# Editing an antibody Fv against a 2Fe-2S ferredoxin-type domain

The target is a 2Fe-2S ferredoxin-type domain-containing protein from Pseudobdellovibrionaceae.

Target sequence: MVSSKRLQIKGFFSALEITAGDNLLDTLNANNVGIYQSCGANGSCTTCRVFILKGLENCSPRTEIEAERADERGFEDNERLACQTQVFGDIEIEIVNLEIE

Starting Fv, numbered sequentially along each chain: VH: QVHLVQSGSELKKPGASVKVSCKASGYNFTKYYMKWVRQAPGQGLEWMGWILPRVAYPAYAQGFTGRFVFSLDTSVDTAFLEISSLKTEDTGIYYCATNIEIRPRGRRRRYPRPNVWGRGTLVTVSS VL: QSVLTQPPSASGTPGQSVNISCSGSSSNIGSNPVYWYQQLPGTAPKLLIYRSDVRASGVPDRFSGSKSDTSASLAISGLRSEDEADYYCATTIFSDNSWLFGGGTKLTVL

The predicted pose of the binder on its target:
């Protein structure tokens, strides 16, 4: 059984459960957390942008598409695209473009 | 200076196993994907998958989910590809590759580096 | 599952220009950047073009890339004998960081 990890979102009362290796955006969508994603999660835009406040070392490295976008837009090291991020341990994030349901 | 040094050629019979190594130097081995690509004789490049060294988490392309195993030894910054139950169609050159980011001194952000490839390991499987 | 289609061969004479095409779909080339690799005989692939049209460091400006809709093209002007090689287009599959390669084009310089 793959162990579950905690995904804490800044401003949320309860942490979400995430399984090691899960895609961050898929996890947010599965839990009805409204995050903007205009490009259909292909990494060509920055609308699914998050800041990893804690546990950046528990995230996958940037994909090649994400790294190119990050270079173009001047991302900080902890600034990630949720659609390009897999999570392998506990993290805390801040969602830049949070949608109100 | 970033280098990927792969092990030497292998000659095997069908049914045997082989383990190809890829030793990394000049960058933080555990921070970046290690990727594997196959090239059969006279054929094009074929995607095999990747492994994340920090967590030893592999992902295999369709068609490589059986006899192919990615592994690593982070104490010597080395990735491995093991192929079991070798078949003659496994004959080919096996490349490791990585894509890293660098932070130039005095800069806030990271920049991608060009792809870094090993020179390849020829595995020949013949009866 | 999806494949990038390249012509299996191309040829030209020194000084001429050649284009190598790469056909895909909206789910690959249409949505993702295109990369081009040169593979000289007996060597590992070398990156020529990334972001569909940006030359890698040290690549002569006679190599250029372009992308339109679901297709990409590598143009080589002023052909030289040392350009004789295999050329591959590639893109990434965004959902799992996998690579998708074209079948390769063998360029002969006559």

All structures and binding effects here are computed predictions, with no experimental measurements behind them.

## Design 1

Heavy-chain Tyr57 rests against target Gly21 and Phe88, heavy-chain Asn99 hydrogen-bonds to target Glu64, and light-chain Asn97 meets target Thr63. What follows from heavy-chain Tyr57Ser + Asn99Asp + light-chain Asn97Phe?

Prediction: The design greatly underperforms the starting Fv in silico, and no reliable pose emerges. Losing a ring, placing an acid near Glu64 and adding bulk could each contribute.

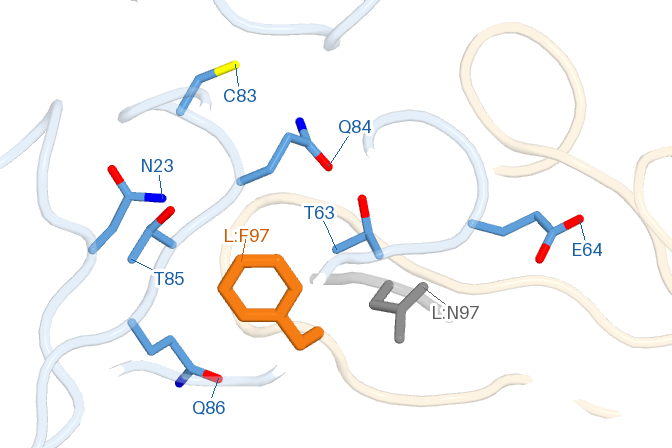
Light-chain Asn97Phe near target Thr63 and Glu64, with the old side chain gray, the new one orange and target residues blue. Throughout, dashed lines are the polar contacts of just the one model drawn; the text goes by what most predictions agree on, which may be fewer bonds.

## Design 2

Heavy-chain Tyr32, in CDR-H1, only grazes target Pro61. How does Tyr32Leu fare?

Prediction: It underperforms the incumbent, still the starting Fv, by a wide margin in silico. Its placement is uncertain, and so faint an original contact does not explain the drop.

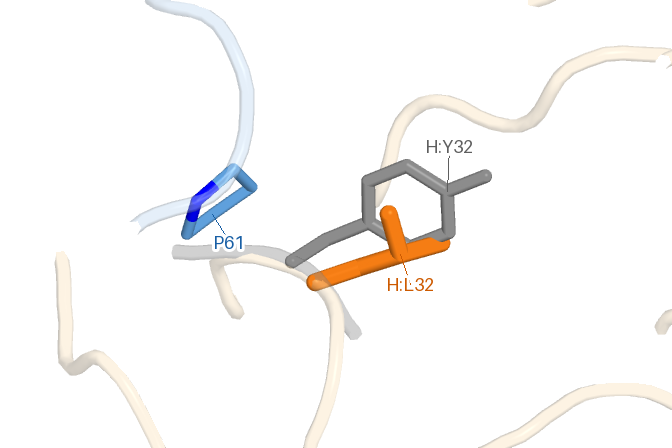
Heavy-chain Tyr32Leu beside target Pro61.

## Design 3

Heavy-chain Tyr33 lies against target Pro61, Arg54 hydrogen-bonds to target Glu57's backbone, and Tyr111 contacts target Asp71. What does heavy-chain Tyr33Phe + Arg54Lys + Tyr111Phe do?

Prediction: The combination underperforms in silico, without a dependable pose. Removing two hydroxyls and a guanidinium group may cost polar contacts, but no single edit can be blamed.

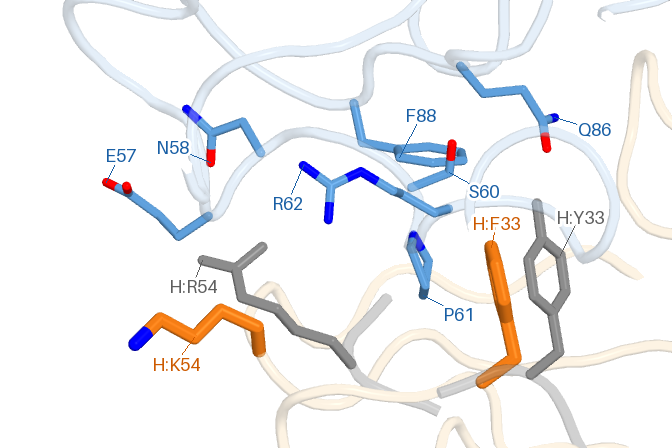
Heavy-chain Tyr33Phe + Arg54Lys near target Glu57 and Pro61.

## Design 4

Heavy-chain Tyr57 covers target Gly21 and Phe88, while heavy-chain Arg109 hydrogen-bonds to target Asp71's backbone. Light-chain Phe94 contacts target Ala41, Asn42, Ile65 and Gln84. What about heavy-chain Tyr57Asn + Arg109Pro + light-chain Phe94Tyr?

Prediction: In silico, this design underperforms, and its pose is unresolved. Lost aromatic packing or a proline-constrained CDR-H3 might be responsible.

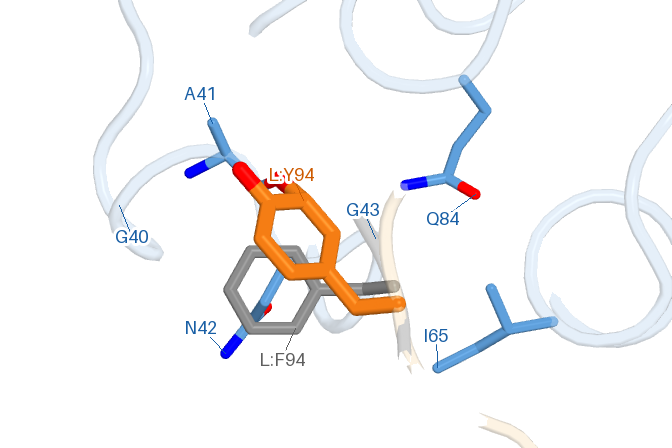
Light-chain Phe94Tyr near target Ala41, Asn42, Ile65 and Gln84.

## Design 5

Light-chain Asn97, in CDR-L3, sits against target Thr63. What happens with Asn97Arg?

Prediction: It underperforms heavily in silico and yields no trustworthy pose. Together with the phenylalanine in design 1, this suggests limited room, even for a positive charge near target Glu64.

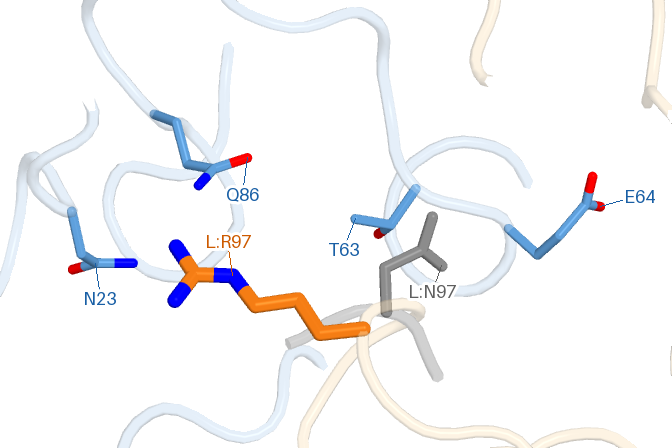
Light-chain Asn97Arg near target Thr63 and Glu64.

## Design 6

Heavy-chain Tyr32 skims target Pro61, light-chain Thr92 contacts target Ile65, and light-chain Ser95 has no stable partner. How does heavy-chain Tyr32Thr + light-chain Thr92Val + Ser95Arg compare?

Prediction: It outperforms the incumbent in silico and replaces it. Arg95 forms a salt bridge with target Asp26 and lies against target Ala41 and Cys83. Val92 and Thr32 keep their predecessors' contacts, while light-chain Asn32 loses its packing on Ile65. The new charge pair is a plausible cause, though no variant isolates it.

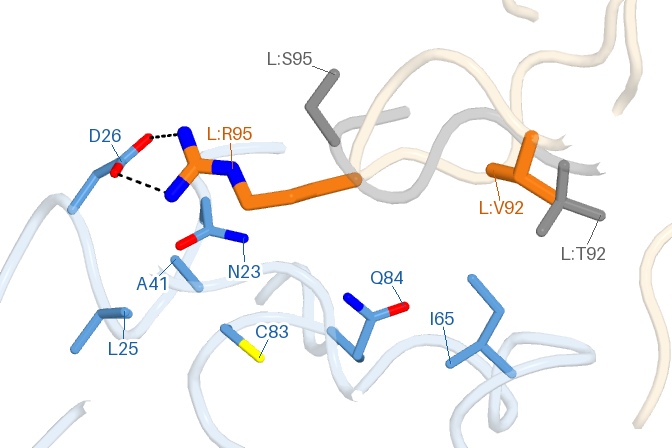
Light-chain Ser95Arg + Thr92Val near target Asp26, Ala41, Ile65 and Cys83.

## Design 7

Heavy-chain Tyr57, in CDR-H2, rests on target loop residues Gly21 and Phe88. What does Tyr57Asn do alone?

Prediction: The design sharply underperforms in silico, with no credible pose. A small amide probably cannot replace the ring's broad packing surface, consistent with designs 1 and 4.

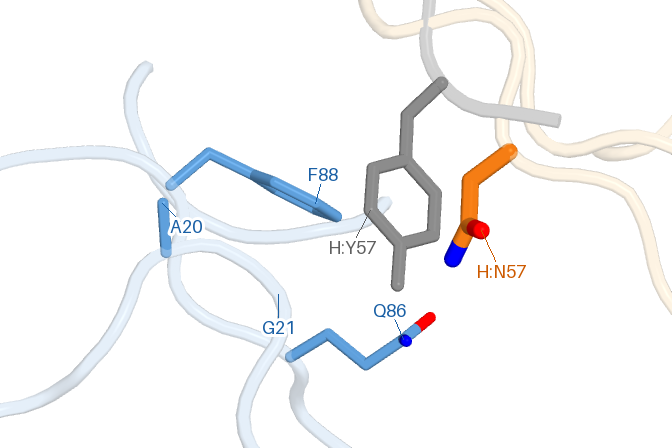
Heavy-chain Tyr57Asn beside target Gly21 and Phe88.

## Design 8

Light-chain Pro33, in CDR-L1, contacts Ile65 on a target helix. What comes of Pro33Asn?

Prediction: This edit outperforms the incumbent in silico and is carried forward. Asn33 nestles against target Glu68 and hydrogen-bonds to it, while light-chain Phe94 gains contact with target Cys83. Unlike proline, asparagine can donate hydrogen bonds, which likely suits this acidic helix.

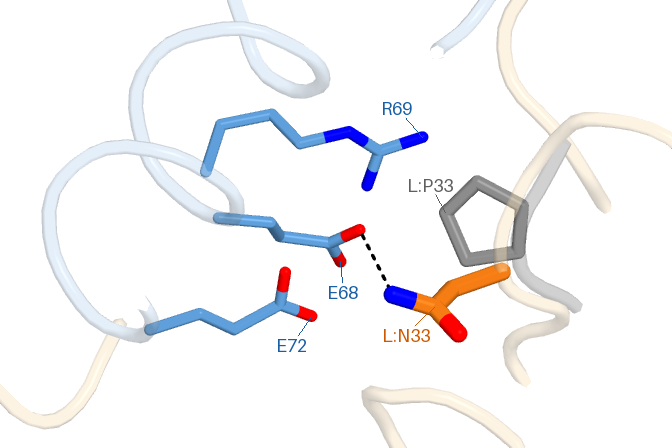
Light-chain Pro33Asn near target Glu68, with the earlier binder overlaid on the new pose.

## Design 9

Heavy-chain Tyr33 now both lies against target Pro61 and hydrogen-bonds to its backbone. How does Tyr33Ser fare?

Prediction: It underperforms severely in silico, leaving the pose in doubt. Serine retains a hydroxyl but probably lacks the reach and surface to engage Pro61.

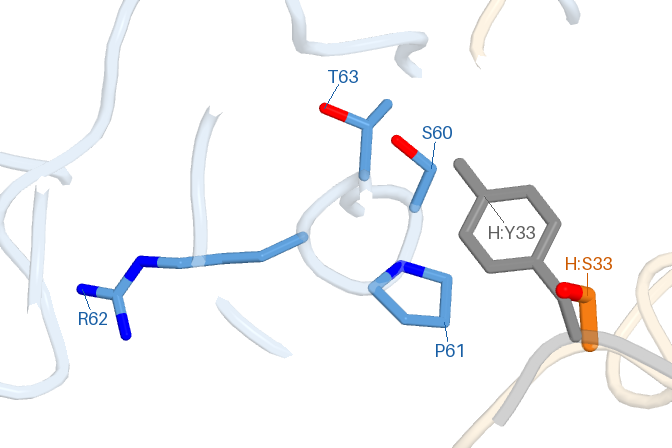
Heavy-chain Tyr33Ser near target Pro61, overlaid on the earlier design's pose.

## Design 10

Heavy-chain Tyr111, in CDR-H3, now only brushes target Asp71. What is the effect of Tyr111Phe?

Prediction: The design roughly matches the incumbent in silico and is not adopted. Phenylalanine makes the same faint contact, so the hydroxyl seems dispensable here.

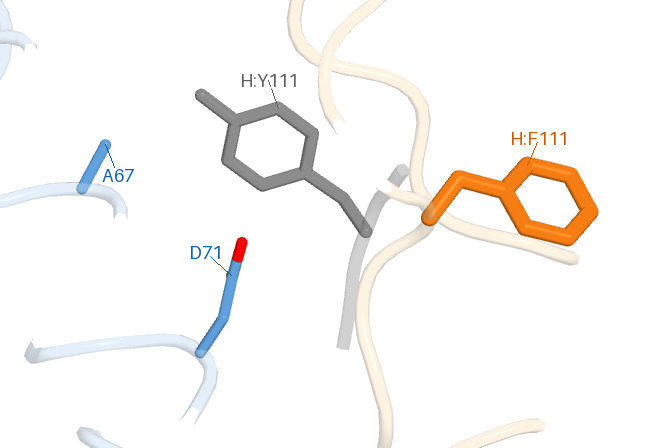
Heavy-chain Tyr111Phe near target Ala67 and Asp71.

## Design 11

Light-chain Val92, in CDR-L3, meets target Glu64 and Ile65. What does Val92Tyr change?

Prediction: The two are about level in silico, so valine stays. Tyrosine contacts the same pair, while light-chain Phe94 loses target Cys83. The extra bulk apparently fits without net benefit.

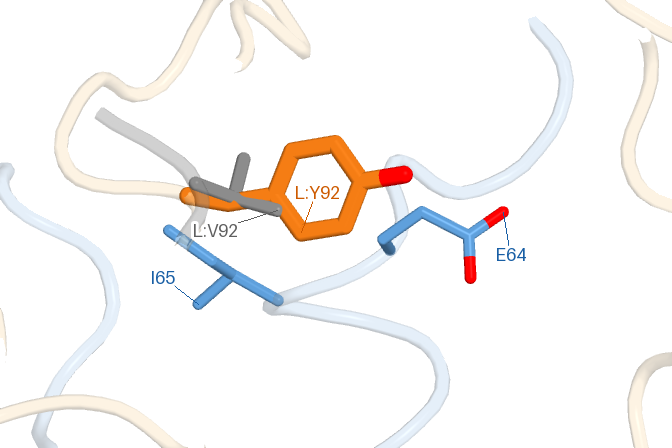
Light-chain Val92Tyr beside target Glu64 and Ile65.

## Design 12

Heavy-chain Tyr33 holds target Pro61 through packing and a hydrogen bond. What follows from Tyr33Gly?

Prediction: Glycine underperforms by a large margin in silico, and no convincing pose forms. As with serine, losing the ring and its well-placed hydroxyl is the likely cause.

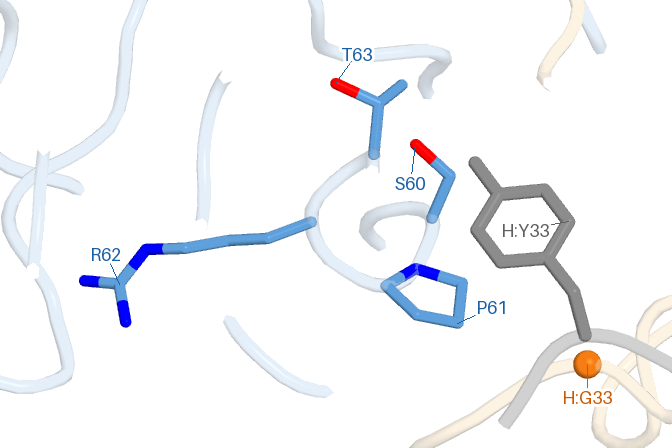
Heavy-chain Tyr33Gly near target Pro61 and Arg62.

## Design 13

Heavy-chain Thr32 grazes target Pro61, light-chain Asn32 skims target Asn42 and Ile65, and light-chain Ile93 lacks a consistent contact. How does heavy-chain Thr32Leu + light-chain Asn32Met + Ile93Ala compare?

Prediction: The trio underperforms in silico. Met32 presses against Ile65, Ala93 brushes it, and Leu32 still grazes Pro61. These contacts do not explain the decline, although leucine also fares poorly at this heavy-chain position in design 2.

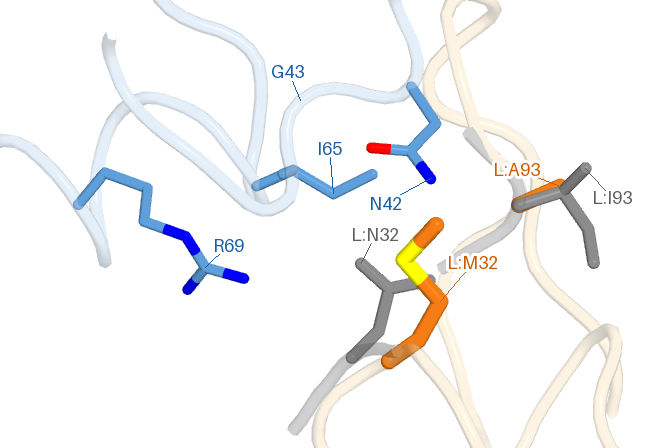
Light-chain Asn32Met + Ile93Ala near target Asn42 and Ile65.

## Design 14

Heavy-chain Arg113, in CDR-H3, forms a salt bridge with target Glu64 and contacts target Ala67. What happens with Arg113Met?

Prediction: In silico, the design underperforms badly and cannot be placed reliably. Methionine is long but neutral, suggesting that the charge pairing with Glu64 matters.

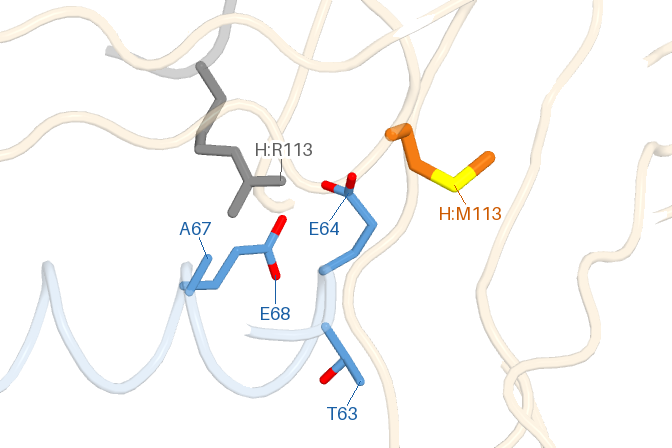
Heavy-chain Arg113Met near target Glu64 and Ala67, overlaid on the earlier design's pose.

## Design 15

Light-chain Phe94, in CDR-L3, leans on target loop residues Asn42 and Cys83. What does Phe94Gly do?

Prediction: It outperforms the incumbent in silico and takes its place. Gly94 only brushes target Ile65 and Gln84, but light-chain Arg95 regains packing against target Ala41. More room or backbone freedom may let the arginine settle.

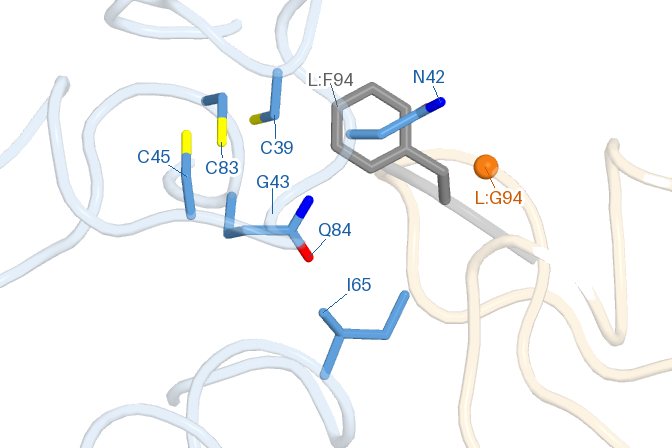
Light-chain Phe94Gly near target Asn42, Ile65, Cys83 and Gln84.

## Design 16

Light-chain Ala56, in CDR-L2, makes no lasting target contact. How does Ala56Pro fare?

Prediction: Performance is essentially unchanged in silico, and alanine stays. Proline makes no steady contact either, which probably explains the tie.

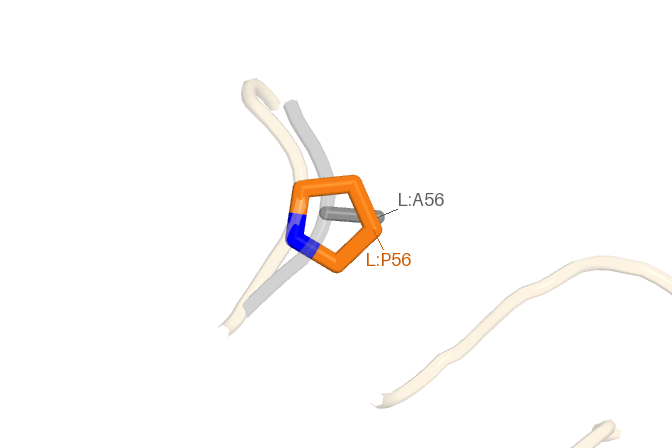
Light-chain Ala56Pro, with no target residue close enough to draw.

## The final design

Design 15 is the best overall, carrying heavy-chain Tyr32Thr + light-chain Pro33Asn + Thr92Val + Phe94Gly + Ser95Arg. It far outperforms the starting Fv in silico, though its modelled interface is only moderately certain.

Final sequence: VH: QVHLVQSGSELKKPGASVKVSCKASGYNFTKTYMKWVRQAPGQGLEWMGWILPRVAYPAYAQGFTGRFVFSLDTSVDTAFLEISSLKTEDTGIYYCATNIEIRPRGRRRRYPRPNVWGRGTLVTVSS VL: QSVLTQPPSASGTPGQSVNISCSGSSSNIGSNNVYWYQQLPGTAPKLLIYRSDVRASGVPDRFSGSKSDTSASLAISGLRSEDEADYYCATVIGRDNSWLFGGGTKLTVL

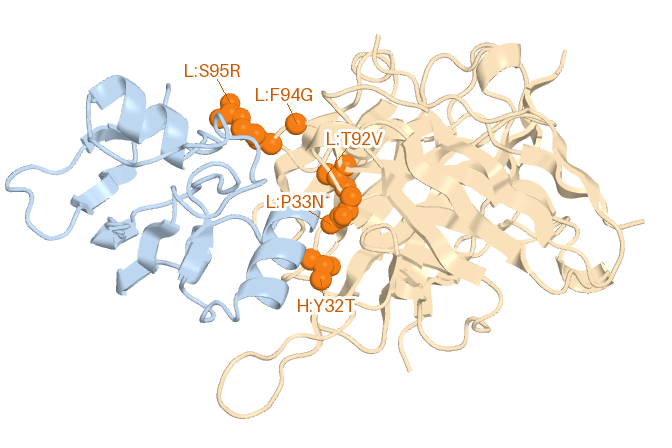
The final complex, with the target pale blue, the binder pale orange and side chains that differ from the start as orange spheres.

## What this target wants

The predictions favor positive charges and hydrogen-bond donors facing the target's acids. Heavy-chain Arg113 with target Glu64 and light-chain Asn33 with target Glu68 have support from single edits. The model also pairs light-chain Arg95 and Arg51 with target Asp26 and Asp71, respectively, and heavy-chain Arg103 with target Asp77.

Against the target's loops, they favor tyrosines at heavy-chain 33, on Pro61, and heavy-chain 57, on Gly21 and Phe88. In CDR-L3, they prefer glycine at 94 beside Arg95 and a compact asparagine at 97, while 92 accepts valine or tyrosine.

They argue against shrinking either of those heavy-chain tyrosines, neutralizing heavy-chain Arg113, enlarging light-chain Asn97 or placing leucine at heavy-chain 32.